Designing a minibinder against a MoaD/ThiS family protein

The surface covered by the binder was a patch of aromatic and aliphatic side chains on the target's strands, bordered by loops, an arginine on a helix and the C-terminal tail. The target was a MoaD/ThiS family protein from a Deltaproteobacteria bacterium, possibly just one domain of it. Every structure and outcome here was predicted, and none rests on a binding measurement.

Target sequence: MWRSSWPTMTRSRKVKVKIKFFAGLRKFSPDGDGFGELSIEDDSTVADILKALKVPPEKPSIILINGVHGDRDSSINDGDTISVFPPVAGG

Starting binder, 89 residues: SNHSLSYIVTMDEEDNYIFLRVPPVKNPERVKDAVYDIVRSSDLNFSVDIVETDDGSLIISVESDDDGEELKRLLKEIMRALEEILEQE

In silico complex, binder last:
């Protein structure tokens, strides 16, 4: 990210996202109730959000962005709702 | 996991929750109503969330801070209701 060809755009632009954790992941929300609202850089991915909330990278399995299946590398937009689910055990 | 005409049920006894994935159904509102009715009738403090995904599947999460015996009973009721709905489709 820190490269010799820096963009001329505003780098500190923030977006607001809602994140919702399900089942055993609820404890990673800011208040421990499964819901959070975050202001984060506009070039952030889901992985960046999970890192900011200190979610171990192996725990999430299903990620939805506004109800649409995504993944850790998915980009985010202002006003997005991100839902994070643990792996399905069994089978 | 098998996605044909069935659903996947996960319960982790170390964490008191039910995590169900229901494959796409013709009437997702009927599934939602059944689950909410069962949880509401329990007179217990359960937290329930139901999310409909872009492929039409439903993800159902029911959580409790209490021990798992009531959660196991609730699971049995939910499974019976969902099996009945799926049979009618």

The starting design could not be placed on the target with confidence. A script chose the substitutions, all in the binder, and each candidate was built from and compared with the best design so far.

1. The first candidate combined F19W, E52Y, I59T and E63K, at strand positions with no known contacts. It ranked lower than the start and was dropped. Its placement was also uncertain, so contacts could not explain the decline.

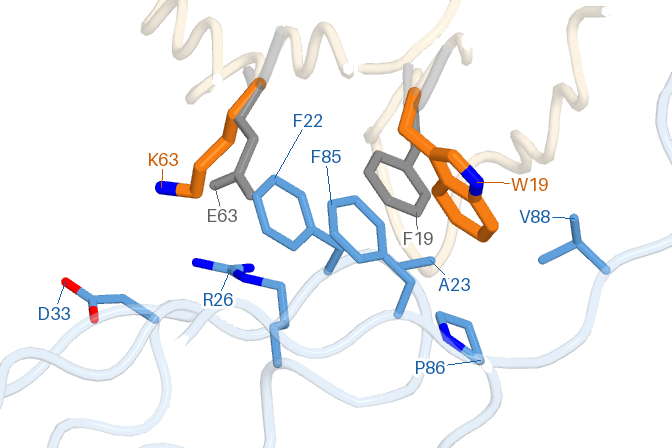
F19W and E63K near target Phe22, Arg26 and Phe85, with the old binder laid onto the new pose, old side chains gray, new ones orange and target residues blue. Here and below, any dashes link polar atoms that lie close in one sampled model; the text follows the consensus of the predictions, so the two can differ.

2. Y17R, D49H, I59D and S61H changed four strand residues, again without established partners. The calculation disfavored the set. No dependable pose emerged to suggest why, and the starting design stayed.

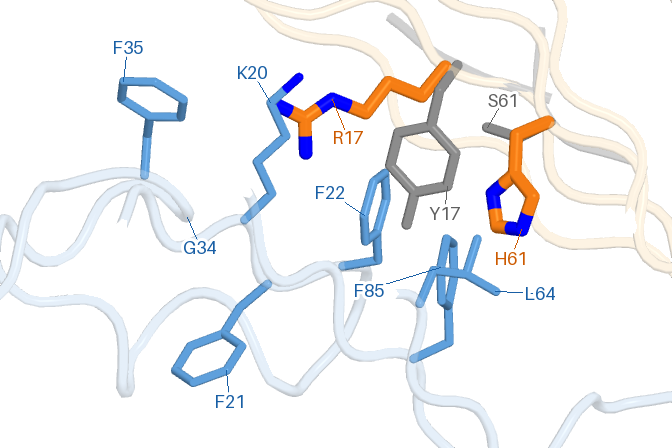
Y17R and S61H near target Lys20, Phe22 and Phe35, with the old binder laid onto the new pose.

3. I8K and I59F replaced two strand isoleucines whose contacts were unknown. Predicted affinity rose, and both were carried forward. The binder now had a credible pose, with its Phe59 against target Ile62, Leu64 and Phe85, while its Lys8 made no consistent contact. A large aromatic ring covering this hydrophobic patch was the likelier cause, although neither substitution was tested alone.

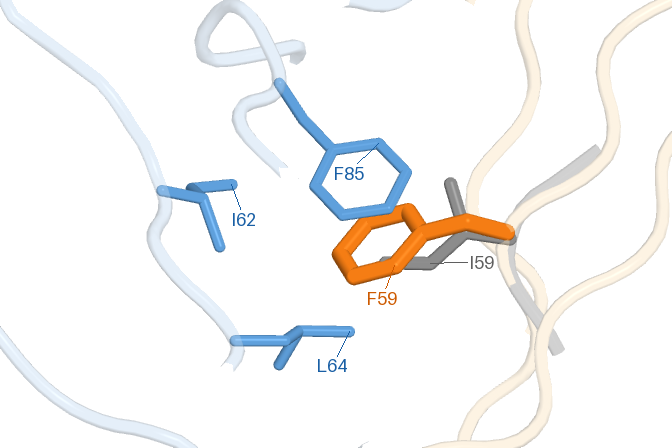
I59F with target Ile62, Leu64 and Phe85.

4. V51Y and T53H altered the binder's third strand, where Val51 rested on target Phe22 and Phe85, and Thr53 on target Leu64 and His69. Predicted affinity fell sharply, and the pair was discarded. The pose became uncertain, perhaps because two rings could not fit where compact side chains had been.

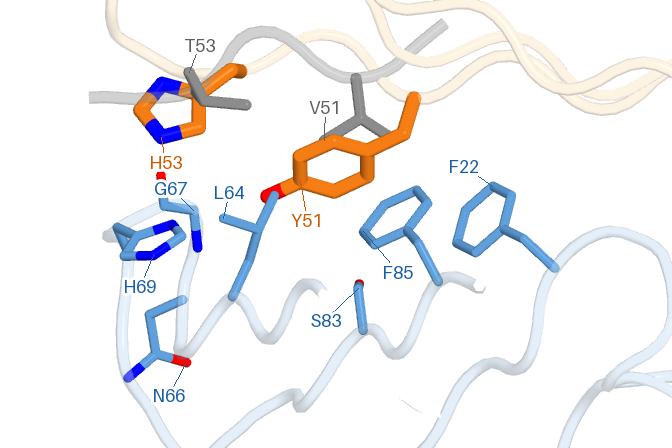
V51Y and T53H with target Phe22, Leu64, His69 and Phe85.

5. Next came Y7F and F19K. Binder Tyr7 only grazed target Val88, whereas binder Phe19 lay against target Ala23, Phe85, Pro86 and Val88. The candidate ranked far lower and was set aside, with no reliable placement. Putting a charge among those nonpolar neighbors was probably more costly than removing the tyrosine hydroxyl.

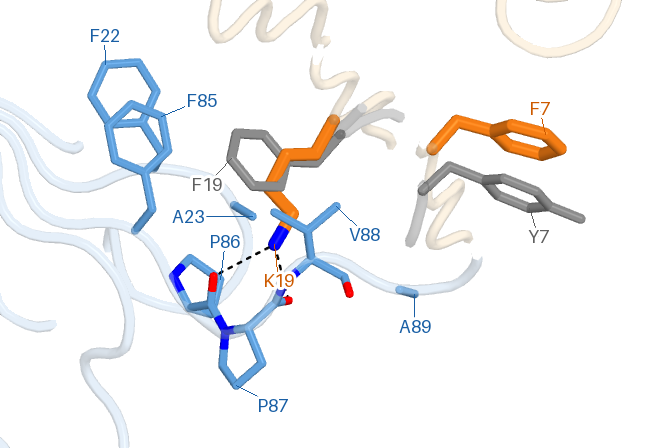
F19K and Y7F with target Ala23, Phe85, Pro86 and Val88.

6. F19Y, R21L, F59E and E63D changed both binder phenylalanines on the hydrophobic patch, along with Arg21, which touched target Val88, and Glu63, which formed a salt bridge with target Arg26. The combination was computed to be strongly unfavorable and was not kept. No trustworthy pose remained. A carboxylate facing target Ile62, Leu64 and Phe85 seemed especially ill suited, but any of the four could have contributed.

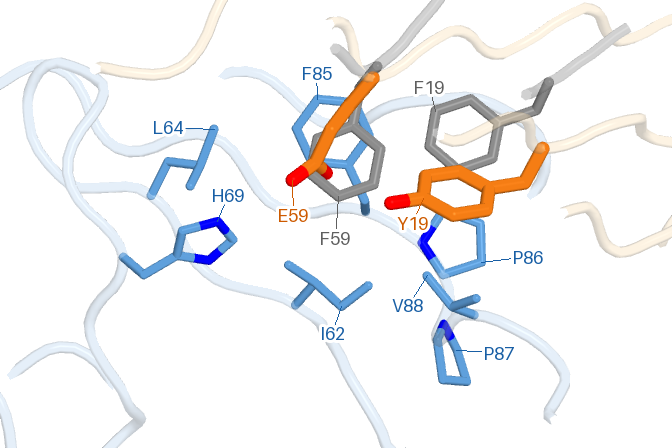
F19Y and F59E with target Ile62, Leu64, Phe85 and Val88.

7. This candidate carried F19L, D54G, S61E and E70K. Binder Phe19 occupied its nonpolar site, Ser61 brushed target Phe22, and Glu70 had no regular partner. Binder Asp54 touched target Val68 and hydrogen-bonded to the Gly67 backbone and to His69, including its backbone. The candidate ranked lower and was dropped. Leu19 retained the old contacts and added target Phe22, while Glu61 packed on Phe22, bonded to the Ala23 backbone and paired with Arg26. Gly54, however, kept only the Gly67 bond, and binder Val51 left target Phe85. Those losses may have outweighed the gains.

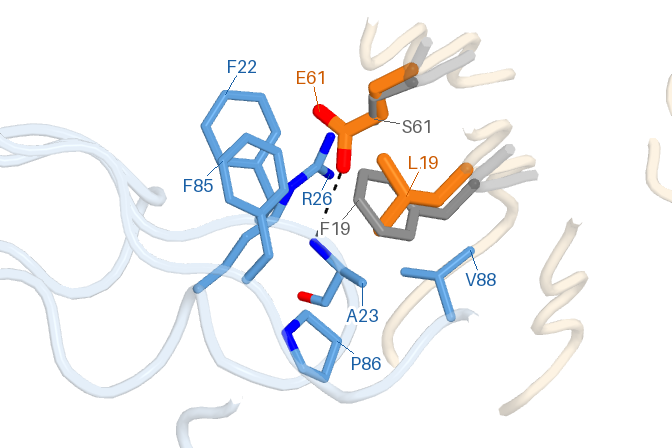
F19L and S61E with target Phe22, Ala23, Arg26 and Phe85.

8. D54G was then tested alone, removing the binder side chain beside target Val68 and His69. Predicted affinity fell, so the aspartate stayed. The backbone bond to target Gly67 survived, but the Val68 contact and both His69 hydrogen bonds vanished, and binder Thr53 also lost His69. The aspartate apparently secured this target loop, and its removal could account for at least part of the preceding result.

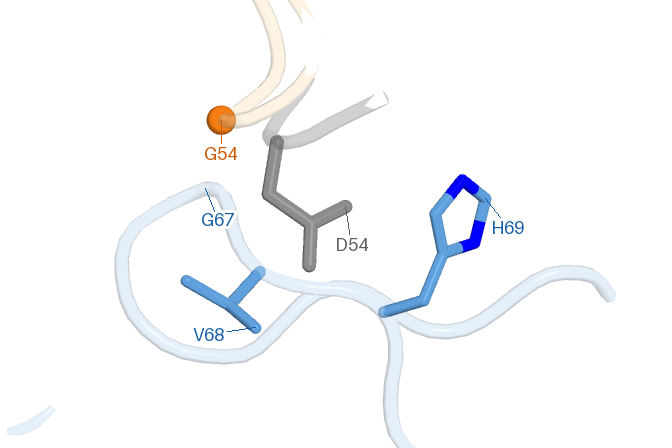
D54G with target Gly67, Val68 and His69.

9. S6W, Y7M, V51M and D55T came together. Binder Ser6 and, more lightly, Tyr7 touched target Val88; Val51 sat on target Phe22 and Phe85; Asp55 skimmed target His69. The calculation disfavored the candidate, which was discarded. Added bulk at positions 6 or 51 may have interfered, but the pose was too uncertain to tell.

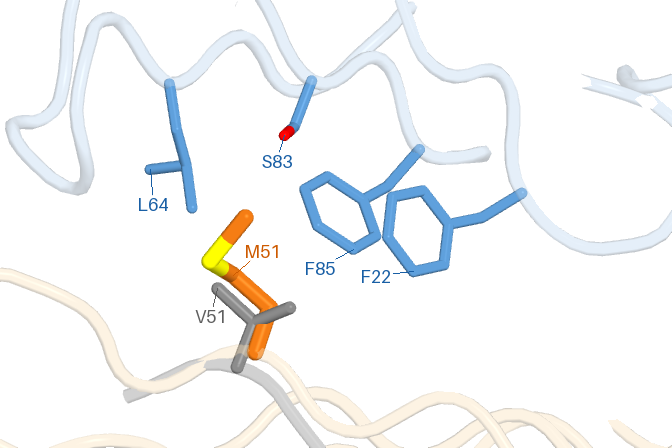
V51M with target Phe22, Leu64 and Phe85.

10. S6A removed the hydroxyl from a binder residue lying against target Val88. The ranking was essentially unchanged, and serine was retained. Alanine made the same contact, and binder Glu63 gained a hydrogen bond to the backbone of target Ala23. The hydroxyl appeared dispensable.

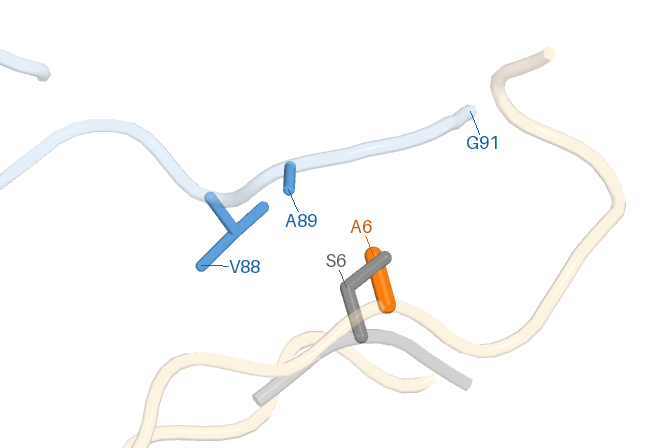
S6A with target Val88, Ala89 and Gly91.

11. Y17E and T53E introduced two acids. Binder Tyr17 had covered target Ala23 and Gly24 and bonded to the Gly24 backbone, while Thr53 had touched target Leu64 and His69. Predicted affinity fell steeply, and neither was kept. The binder could no longer be placed reliably, plausibly because charged groups made poor replacements at these packing sites.

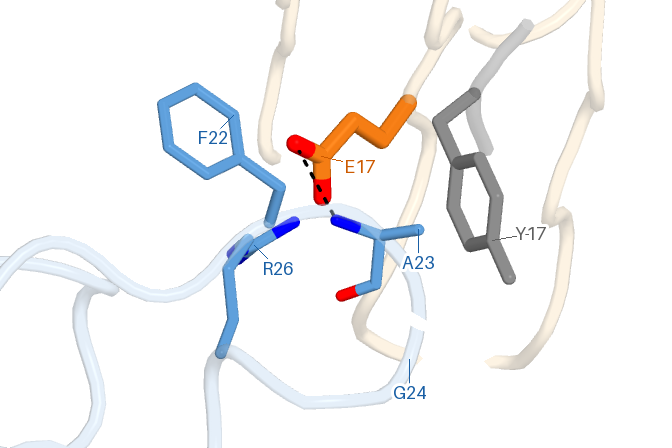
Y17E with target Phe22, Ala23, Gly24 and Arg26.

12. S61E, by itself, lengthened a binder residue that scarcely reached target Phe22. It was computed to be favorable and joined the best design so far. Glu61 packed on Phe22 and hydrogen-bonded to the backbone of target Ala23. Binder Phe19 also gained Phe22, although Tyr17 lost its packing on target Gly24. Glutamate probably suited the site because its methylenes could lie on the ring while its carboxylate reached the backbone. A useful substitution had thus been hidden within candidate 7.

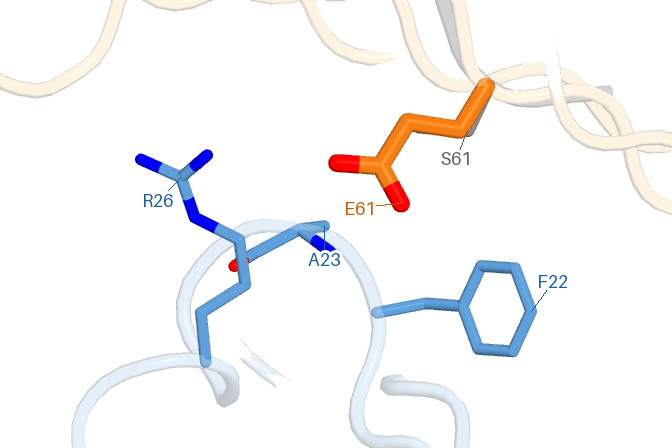
S61E with target Phe22, Ala23 and Arg26.

13. V9S, T53A, E63V and M79L followed. Binder Val9 and Met79 had no lasting target contacts, Thr53 touched target Leu64 and His69, and Glu63 paired with target Arg26. The candidate ranked higher, and all four were adopted. Ala53 kept only Leu64, and Val63 packed on Arg26 without a salt bridge. Elsewhere, binder Tyr17 regained target Gly24 and Asp55 settled against His69, while Ser6 lost a hydrogen bond to the Ala89 backbone and Val51 left Phe85. A smaller residue at 53 may have eased the fit, but the mixed contact changes singled out no cause.

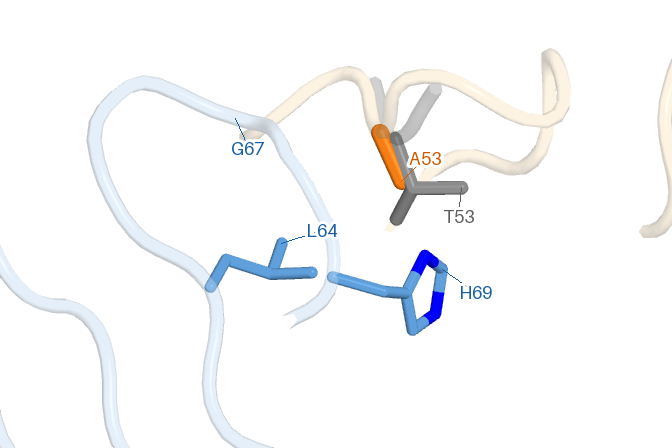
T53A with target Leu64, Gly67 and His69.

14. A53R placed a long, charged side chain where the binder's alanine met target Leu64. The calculation strongly disfavored it, and alanine stayed. Arg53 made only glancing contacts with target Ile62, Leu64, Gly67 and His69. Binder Asp54 lost its backbone bond to Gly67, and the more distant Ser6 and Phe19 lost target Val88 and Pro86, respectively. This suggested a tight site where bulk displaced the binder, consistent with the histidine and glutamate candidates.

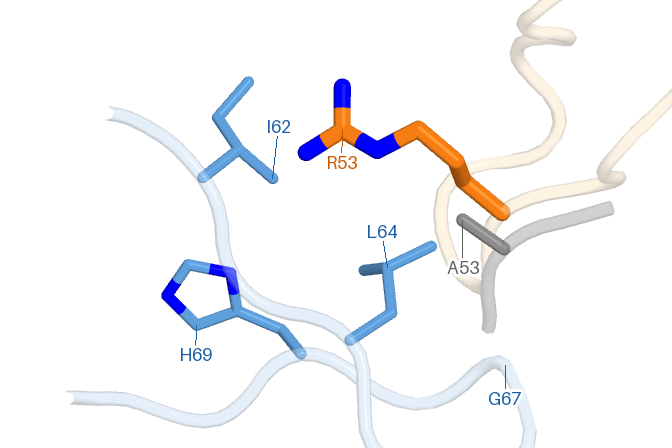
A53R with target Ile62, Leu64, Gly67 and His69.

15. T10S and D49N were paired. Binder Thr10 had no stable contact, while Asp49 touched target Phe22 and formed a salt bridge with target Lys20. Predicted affinity rose, and both were carried forward. Asn49 lay against target Phe35 instead, and binder Val51 recovered Phe85. Binder Tyr17 lost its bond to target Gly24, and Phe19 and Val63 lost packing on target Phe22 and Arg26, respectively. A neutral amide may have suited the aromatic surroundings better, though a contribution from Ser10, still without a steady partner, could not be excluded.

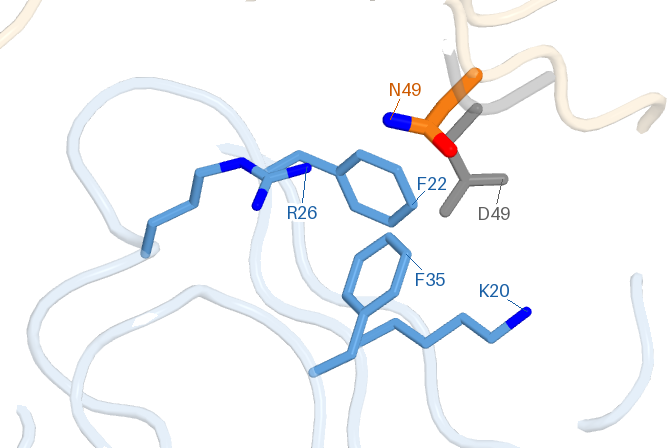
D49N with target Lys20, Phe22 and Phe35.

16. K8N and E83K changed binder Lys8, which lightly touched target Pro87 and Val88, and Glu83, a helix residue with no steady target contact. The calculation showed no clear preference, so neither was adopted. Asn8 hydrogen-bonded to the Pro87 backbone, and Lys83 found no partner. The new bond may simply have replaced one with water.

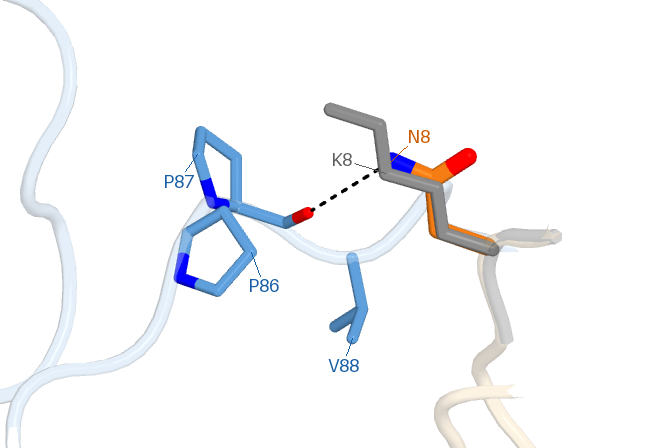
K8N with target Pro86, Pro87 and Val88.

17. L5F, Y7H, D54Q and V63Y were combined. Binder Leu5 grazed target Gly90, Tyr7 grazed Val88 and Ala89, and Val63 grazed Arg26, while Asp54 held the target's Gly67–His69 loop. The set ranked much lower and was discarded. Phe5 had no steady contact, His7 only brushed Val88, and Tyr63 packed on Arg26. Gln54 kept Gly67 and Val68 but lost both hydrogen bonds to His69, which binder Asp55 also left. As with glycine, releasing His69 was a likely cost, though not isolated here.

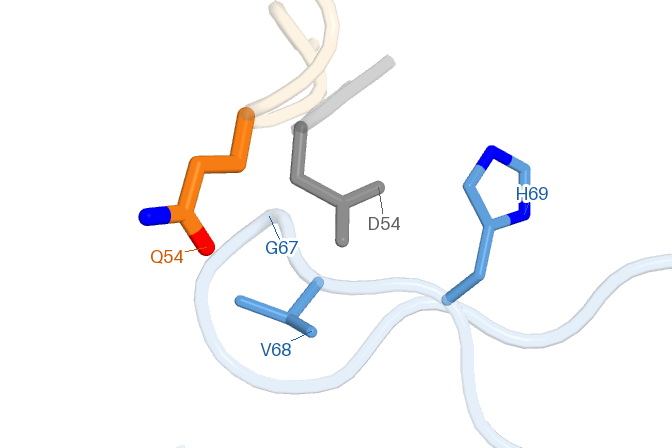
D54Q with target Gly67, Val68 and His69.

Candidate 15 was the best design overall. It carried I8K, V9S, T10S, D49N, T53A, I59F, S61E, E63V and M79L, ranked far above the start and had a confidently predicted interface.

Final sequence: SNHSLSYKSSMDEEDNYIFLRVPPVKNPERVKDAVYDIVRSSDLNFSVNIVEADDGSLFIEVVSDDDGEELKRLLKEILRALEEILEQE

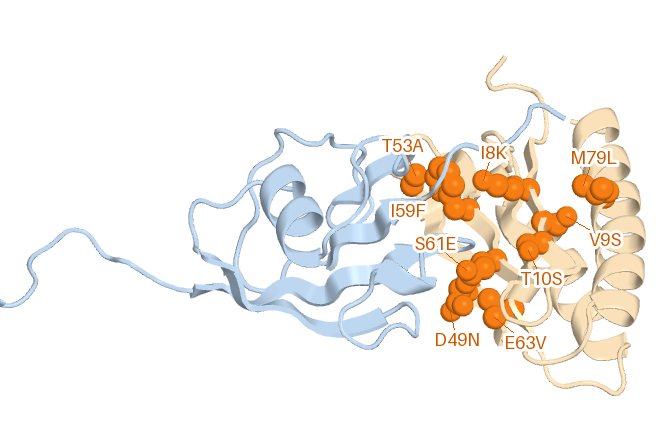
The final complex, with the target pale blue, the binder pale orange and side chains that differ from the start as orange spheres.

For this target, the predictions favored a hydrophobic center: binder Phe59 on target Ile62, Leu64 and Phe85, binder Phe19 on target Ala23, Phe85, Pro86 and Val88, and compact binder Val51 on target Phe22 and Phe85. Position 53 called for a small side chain against target Leu64. Around the edge, binder Tyr17 covered target Ala23 and Gly24, neutral Asn49 met Phe35, Asp55 touched His69, and either serine or alanine at 6 sufficed beside Val88.

Two binder acids had support from single substitutions. Asp54 hydrogen-bonded to the target's Gly67–His69 loop, and Glu61 lay across target Phe22, bonded to the Ala23 backbone and, in the final model, formed a salt bridge with Arg26.

The clearest things to avoid, by these predictions, were a bulky, charged residue at binder position 53 and the loss of Asp54. Charges at 17, 19 or 59 and larger residues at 51 were also disfavored, although only in combination with other substitutions.